The target is adenosylcobinamide kinase from Pseudobutyrivibrio, an enzyme of vitamin B12 metabolism. Its binding site spans two strands and the helices and loops around them, mixing hydrophobic side chains with exposed backbone.

Target sequence: MVLVVGGSYQGKTDYASENFSNANCLNHLHLFIKERLEAGKIQQEILEEIRAIVTDGDWVIISDEIGNGVVPQQEFDRQWREVTGRILISLAKEATEVYKVVCGIAVKVK

Starting nanobody (VHH) sequence: QVQLVETGGGLVQPGGSLRLSCTASGFISSMDTMTWYRQAPGKQRELVAVISSNDGGTNYTDSVRGRFTISRDNTKNMVYLQMNSLKPEDTAVYYCNVFGSESWGQGTQVTVSS

Predicted starting complex, target first:
Amino acid sequence: MVLVVGGSYQGKTDYASENFSNANCLNHLHLFIKERLEAGKIQQEILEEIRAIVTDGDWVIISDEIGNGVVPQQEFDRQWREVTGRILISLAKEATEVYKVVCGIAVKVK
Amino acid sequence: QVQLVETGGGLVQPGGSLRLSCTASGFISSMDTMTWYRQAPGKQRELVAVISSNDGGTNYTDSVRGRFTISRDNTKNMVYLQMNSLKPEDTAVYYCNVFGSESWGQGTQVTVSS
Repeated sequence: MVLVVGGSYQGKTDYASENFSNANCLNHLHLFIKERLEAGKIQQEILEEIRAIVTDGDWVIISDEIGNGVVPQQEFDRQWREVTGRILISLAKEATEVYKVVCGIAVKVK
Repeated sequence: QVQLVETGGGLVQPGGSLRLSCTASGFISSMDTMTWYRQAPGKQRELVAVISSNDGGTNYTDSVRGRFTISRDNTKNMVYLQMNSLKPEDTAVYYCNVFGSESWGQGTQVTVSS
């Protein structure tokens, strides 16, 4: 699978649609992770759910990097940032390519 | 904002079939993956099936594989779940959603009971 990351509103979705148009897409992975945490899932369960979806076929996973910026004061938001970051690290190890998008410009980091 | 309306639920005997429909209104990107979830009483909402926007990337949780079929009609913004060989364990409120969306519909109740 291919992983596309970056800050909010950096053009990740547009970049993926232009460059990986034939791939299946999991957009907004960071929000999926948030909902699963609110539902009481733990990091490893969420990671296995994601892996199960992208096992077959060509997939692009798109996520915000929510560890950048001001550290949230609430415990849940801090957990969400940590879990998202750790899941992205695991997915990046599995990905064939990793891109970071900044201001509409993609940098291939893997 | 996407709004989702699930229909087609009902009471059915074990071994029966139902076809769920999901109408999505609002903007859905051609890159969006559509999902079905279910939530049984006292349990967490669980993923059931996914379908990609591109020609038929589908996946299913193991408990429904071979029995349920997800499909979509992008021209009508519709997603379907054909449920065959229903078991009492399939009793739940079923929700469709856009992957990564925080918005949920009210769901449709499926009850499998003899």

Numbering runs sequentially along each chain, not by an antibody scheme. Every structure and effect on binding here is computed, not measured. Each mutant is built on, and compared with, the best design so far.

The first mutant is F99L, in CDR3, where the phenylalanine rests against target L26, L29 and F32. Predicted binding is weaker than for the starting design. Leucine keeps L26 and F32 but loses L29, suggesting that it fills this hydrophobic patch less fully.

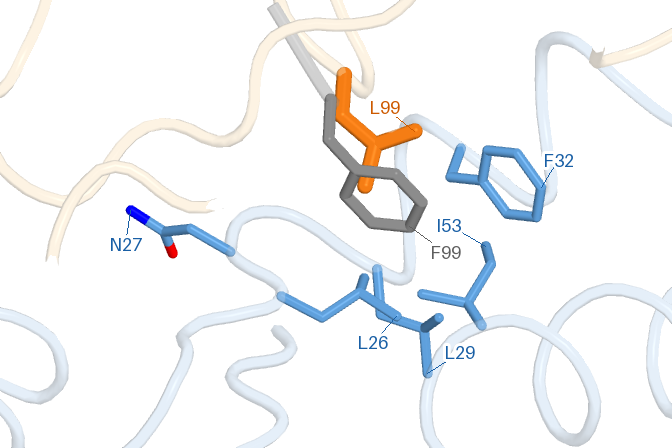
F99L, with the old side chain gray, the new one orange, and target residues including L26, L29 and F32 blue. In every panel, a dashed line is a polar contact in that particular model; some don't hold up in repeat predictions, and the text doesn't count them.

Next, S30R in CDR1 is paired with D55E in CDR2, at positions with no steady target contact. Following these mutations, modelled binding is enhanced, and both are carried forward. R30 hydrogen-bonds to the backbone of target S21, while E55 finds no steady partner. Arginine's reach may explain the gain, but the pair cannot be separated here.

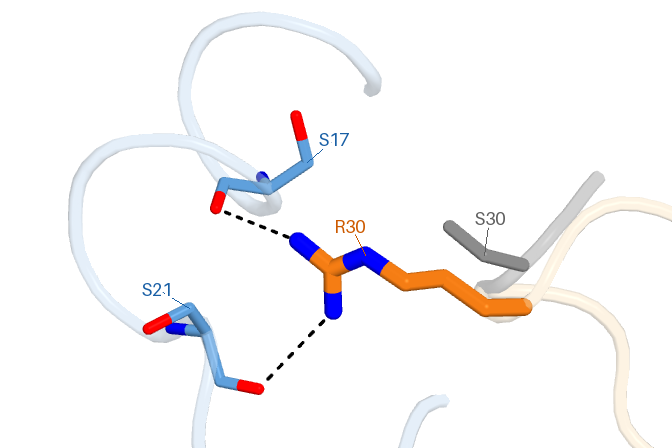
S30R beside target S17 and S21.

G57R and G100Q replace two glycines: binder G57 in CDR2 grazes target N24 and W59, and G100 in CDR3 grazes target N27, H28, L31 and F32. If you make both, predicted binding drops sharply. No reliable pose emerges, so crowding by the added side chains is only a guess.

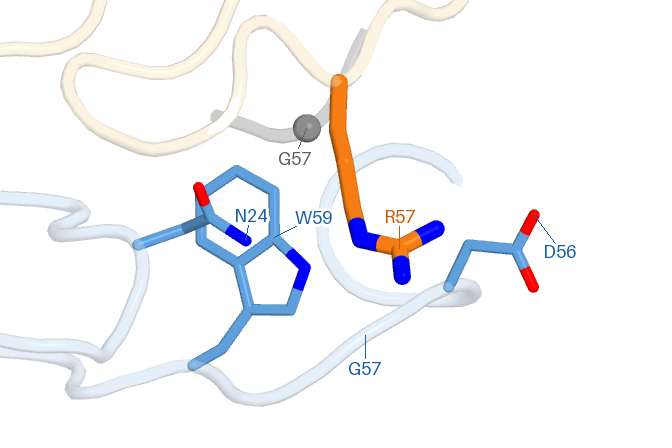
G57R beside target N24, D56 and W59.

G57Y changes the same CDR2 glycine, along with E102K in CDR3, where the glutamate touches target L31 and forms a salt bridge with target K34. Computed binding is weaker than for the best design so far. Y57 meets target D56 and W59, but K102 puts a positive charge near K34, and that repulsion may outweigh the new packing.

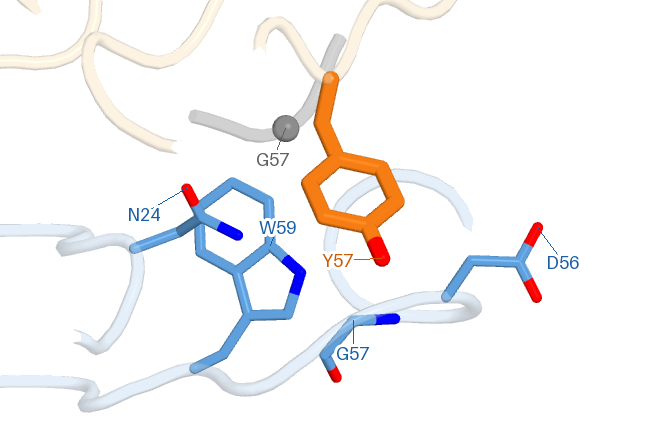
G57Y near target N24, D56 and W59.

F99I puts a branched side chain where the ring meets target L26, L29 and F32. Following this mutation, predicted binding is reduced. Like leucine, isoleucine misses L29, so hydrophobicity alone appears insufficient.

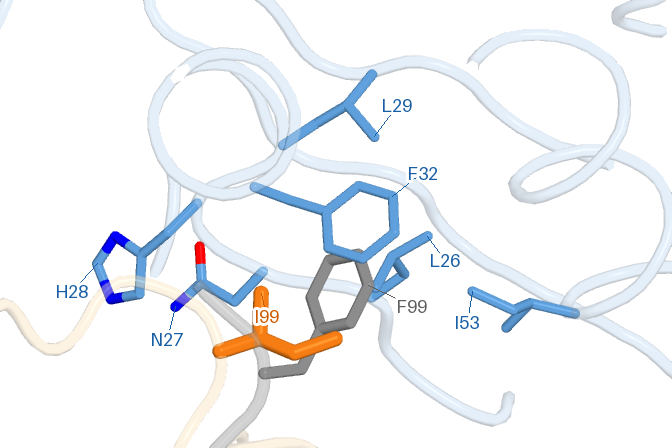
F99I among target L26, L29 and F32.

T33I comes with N54G. In CDR1, T33 hydrogen-bonds to the backbone of target C25 and touches target L26, while N54 in CDR2 has no steady contact in the best design so far. Make both, and expected binding falls steeply. The complex cannot be placed with confidence, though isoleucine lacks the hydroxyl needed for the C25 bond.

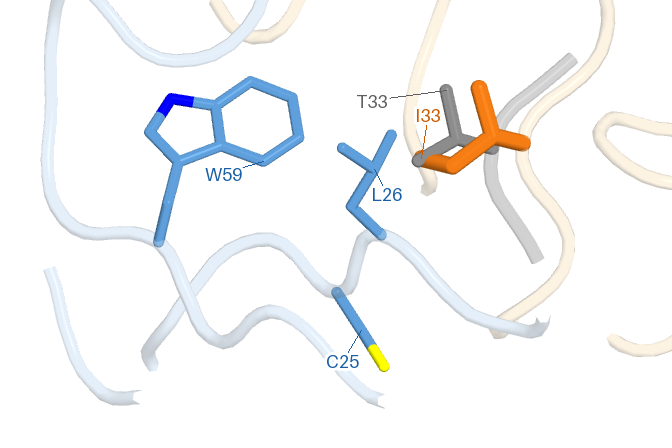
T33I beside target C25, L26 and W59.

S52T is combined with F99L at the hydrophobic patch. S52, in CDR2, hydrogen-bonds to target N24 and lies against both it and target W59. Predicted binding is far weaker than for the best design so far. T52 retains only W59, and L99 only target F32, so both mutations may contribute.

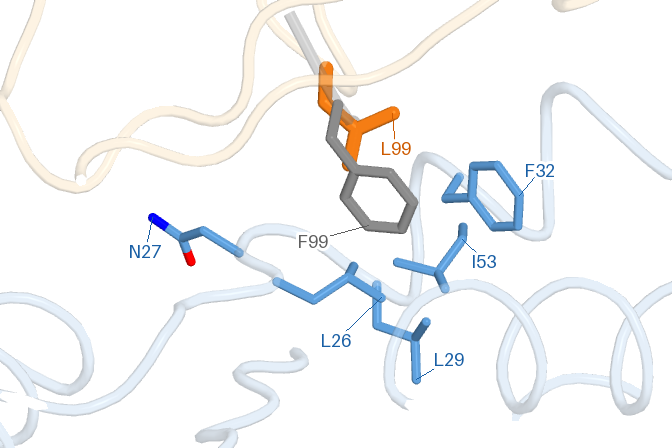
F99L, from the pair with S52T, beside target L26, L29 and F32.

F99W and E102A enlarge the ring on that patch and remove the charge paired with target K34. Following these mutations, modelled binding is greatly reduced. Without a dependable pose, contacts cannot show which is responsible.

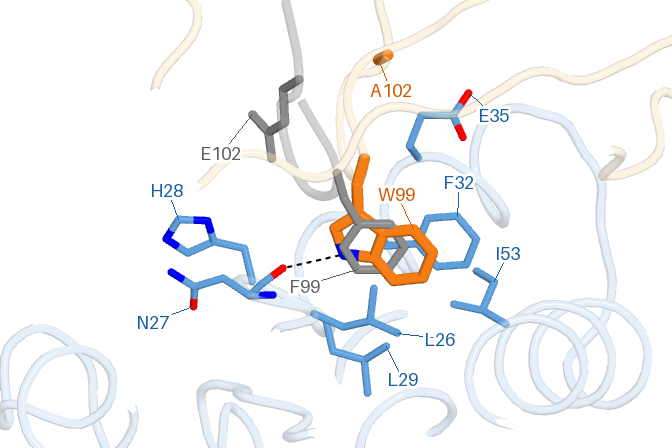
F99W and E102A near target L26, L29, F32 and E35.

F99Y and G100K alter the same ring and the neighbouring glycine, which skims target H28 and its surroundings. If you make both, computed binding goes down sharply. Y99 keeps target F32 but trades L26 and L29 for H28 and L31, and K100 also meets H28. The added bulk may push the ring off its patch.

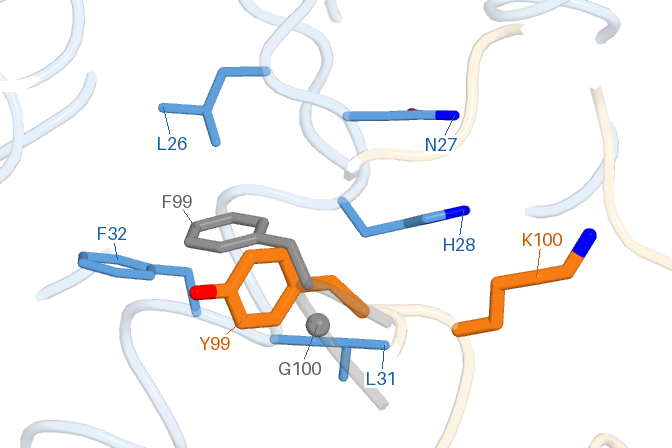
F99Y and G100K near target H28, L31 and F32, with the old binder overlaid on the new pose.

S52R replaces the serine bonded to target N24. Predicted affinity is much lower than for the best design so far. Arginine still lies against target N24 and W59, but the hydrogen bond disappears, as does the one from R30 to target S21. A small, precisely placed hydroxyl seems to matter.

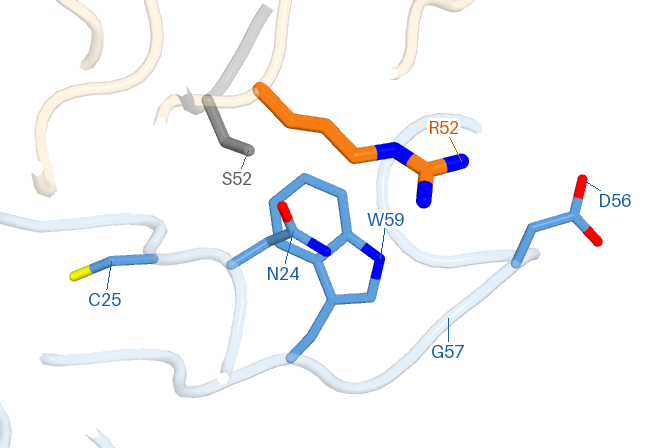
S52R beside target N24, C25 and W59.

N54G now appears alone, removing a side chain with no steady partner. Following this mutation, predicted binding is enhanced, and it is kept. The backbones of G54 and E55 both hydrogen-bond to target N24, probably because glycine lets the loop adopt a new shape. This points to T33I as the likely liability in the earlier pair.

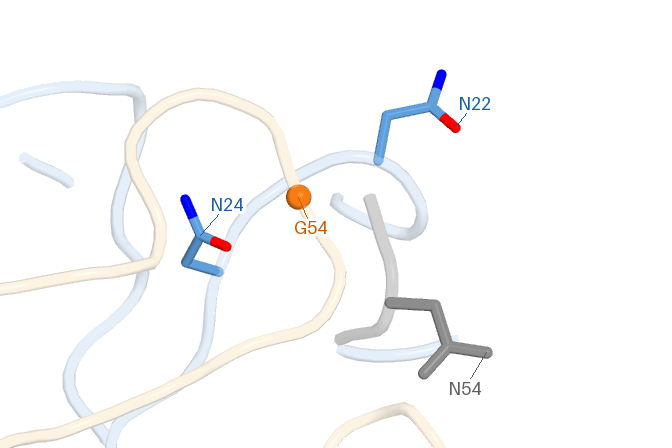
N54G near target N22 and N24, with the old binder overlaid on the new pose.

E55D shortens the residue whose backbone now bonds to target N24. If you make this reversion, modelled binding falls steeply. D55 has no steady contact, and framework Q44 loses a hydrogen bond to target G40. Since the charge is unchanged, an effect on loop shape is plausible.

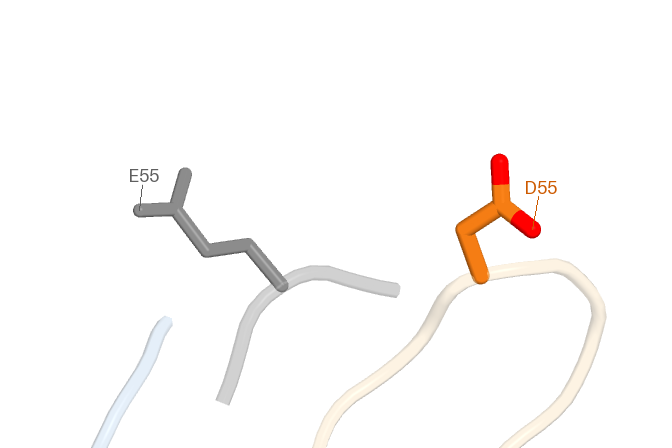
E55D, with the old binder overlaid on the new pose and no target residue near enough to draw.

S52G and G57L remove the hydroxyl bonded to target N24 and enlarge the glycine grazing target N24 and W59. Expected binding is far weaker than for the best design so far. L57 packs against both, but G52 hardly reaches them, and E55 loses its N24 bond as binder S53 gains one. The E102 salt bridge also goes, suggesting a wider shift.

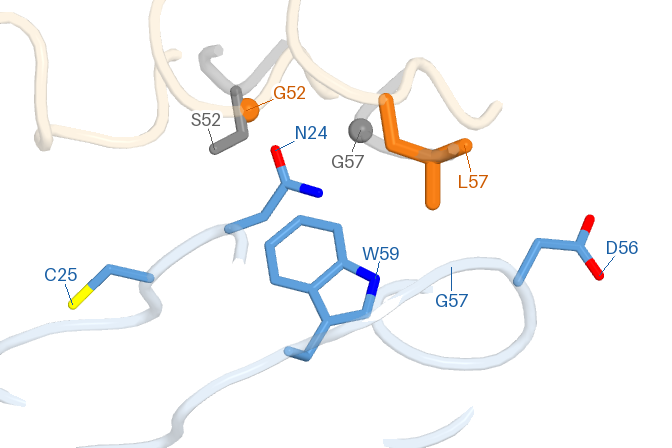
G57L and S52G beside target N24 and W59.

E55D and F99L together alter residues that contact target N24 and the hydrophobic patch. Following these mutations, computed binding is greatly reduced. D55 only brushes N24 and L99 misses target L29, echoing the single mutants.

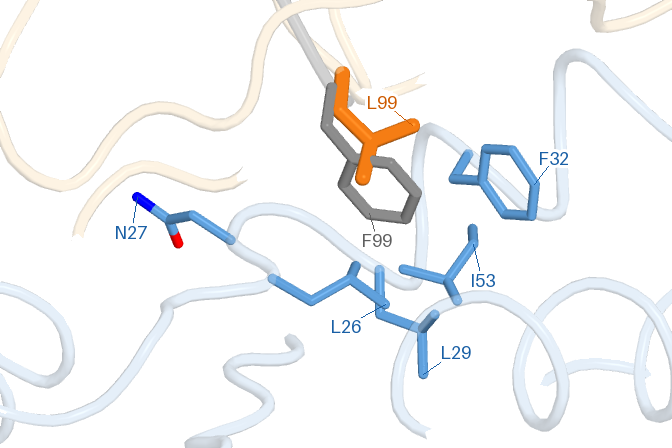
F99L, from the pair with E55D, near target L26, L29 and F32.

G54S, at the glycine bonded to target N24, is also paired with F99L. Make both, and predicted binding drops sharply. S54 bonds to the backbone of target A23 instead, E55 loses N24, and L99 again misses target L29. Disturbing CDR2 probably adds to the cost of losing the ring.

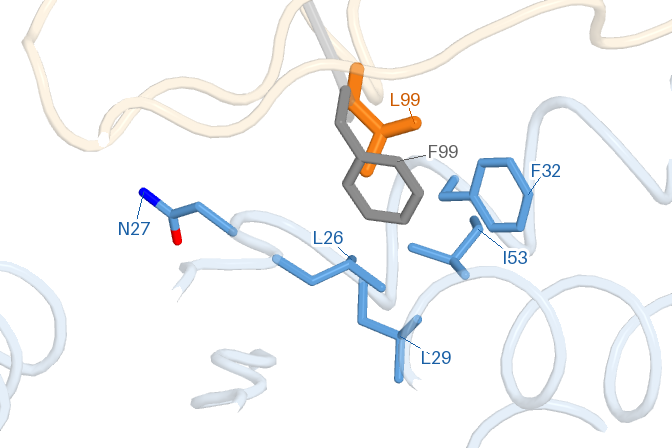
F99L, from the pair with G54S, near target L26, L29 and F32.

S52D and G56D put two acids in CDR2, replacing the serine bonded to target N24 and a glycine that skims target N24, D56, G57 and W59. Modelled binding is far weaker than for the best design so far. No trustworthy pose results, so repulsion from target D56 remains conjecture.

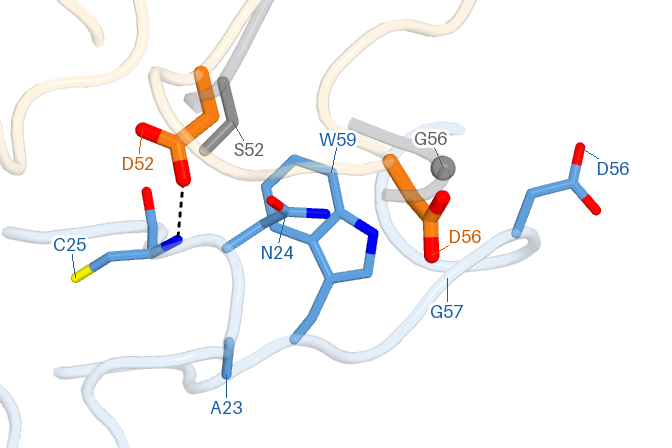
S52D and G56D near target N24, D56 and W59.

N59M replaces a CDR2 asparagine that hydrogen-bonds to the backbone of target A52. Following this mutation, predicted binding is enhanced, and it is carried forward. Methionine lies against target A52 and I53, where nonpolar packing seems to be worth more than the lost bond.

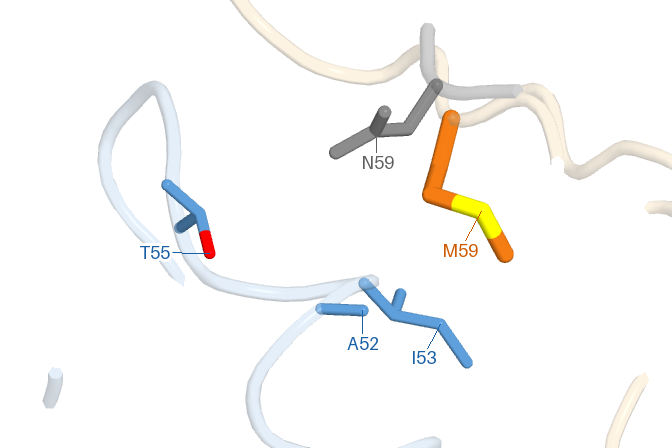
N59M beside target A52, I53 and T55.

G100Y puts a ring where glycine lightly touches target N27, H28, L31 and F32. If you make it, computed binding falls steeply. Tyrosine only brushes the first three, while binder R30, M31 and Q44 each lose a contact. Bulk here may shift the whole nanobody.

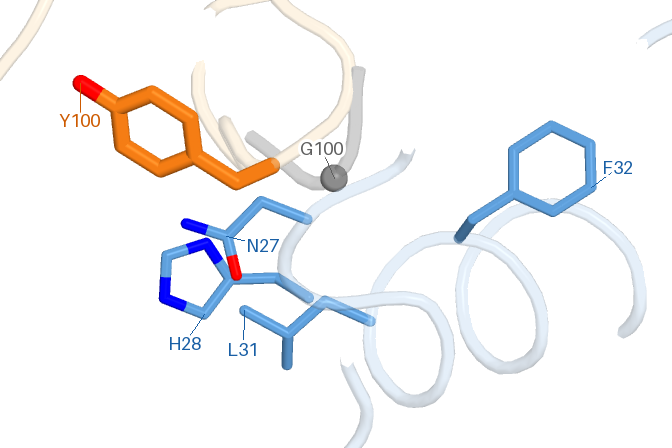
G100Y among target N27, H28, L31 and F32.

V50L lengthens a CDR2 side chain resting on target I53. Predicted binding is weaker than for the best design so far. Leucine keeps I53 and adds target W59, but binder Q44 exchanges hydrogen bonds with target G40 and K41 for one with A39. The local gain may cost a better fit elsewhere.

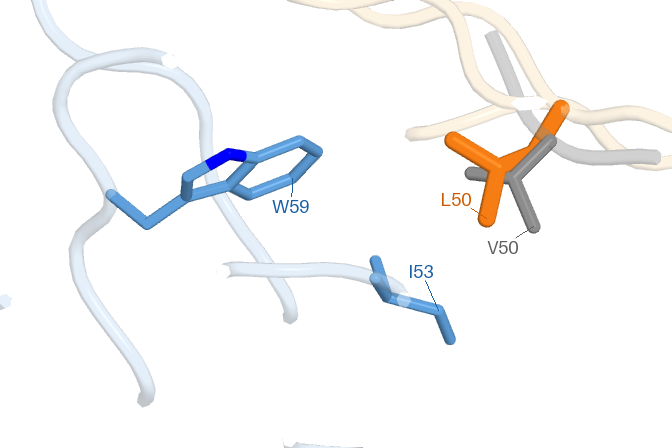
V50L beside target I53 and W59.

The best design overall carries S30R, N54G, D55E and N59M, and is predicted to bind far better than the starting nanobody.

Final sequence: QVQLVETGGGLVQPGGSLRLSCTASGFISRMDTMTWYRQAPGKQRELVAVISSGEGGTMYTDSVRGRFTISRDNTKNMVYLQMNSLKPEDTAVYYCNVFGSESWGQGTQVTVSS

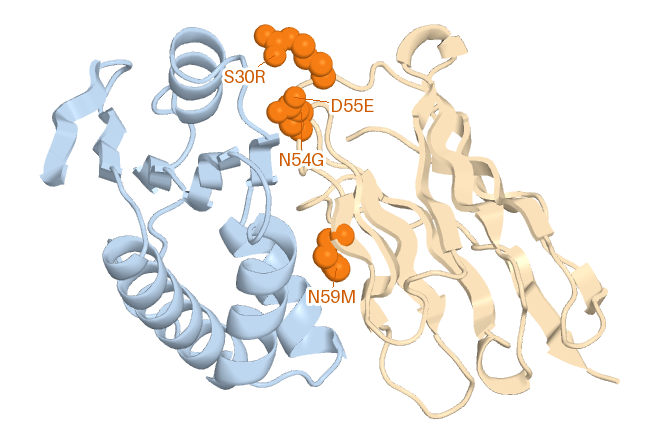
The final complex, with the target pale blue, the binder pale orange and the side chains that differ from the start as orange spheres.

Against this target, the predictions favor phenylalanine at binder position 99, spanning target L26, L29 and F32, with glycine beside it at 100. Around target N24 they favor a serine hydroxyl at 52, glycine at 54 and glutamate at 55, the last two bonding through their backbones. Near target I53, they prefer compact valine at 50 and flexible, nonpolar methionine at 59.

Binder R30 and T33 bond to target backbone, and E102 pairs with target K34. These look worth keeping, as do binder G56 and G57, although the evidence for all five comes from paired mutations. Binder M31, Q44, R45, L47 and W104 also contact the target, but their preferences are untested.

The predictions argue against leucine or isoleucine at 99, bulk at 100, replacing S52, and shortening E55 once G54 is present. More tentatively, they disfavor a positive charge facing target K34. They also warn against judging a larger side chain by its own new contacts, since it can cost the binder others across the interface.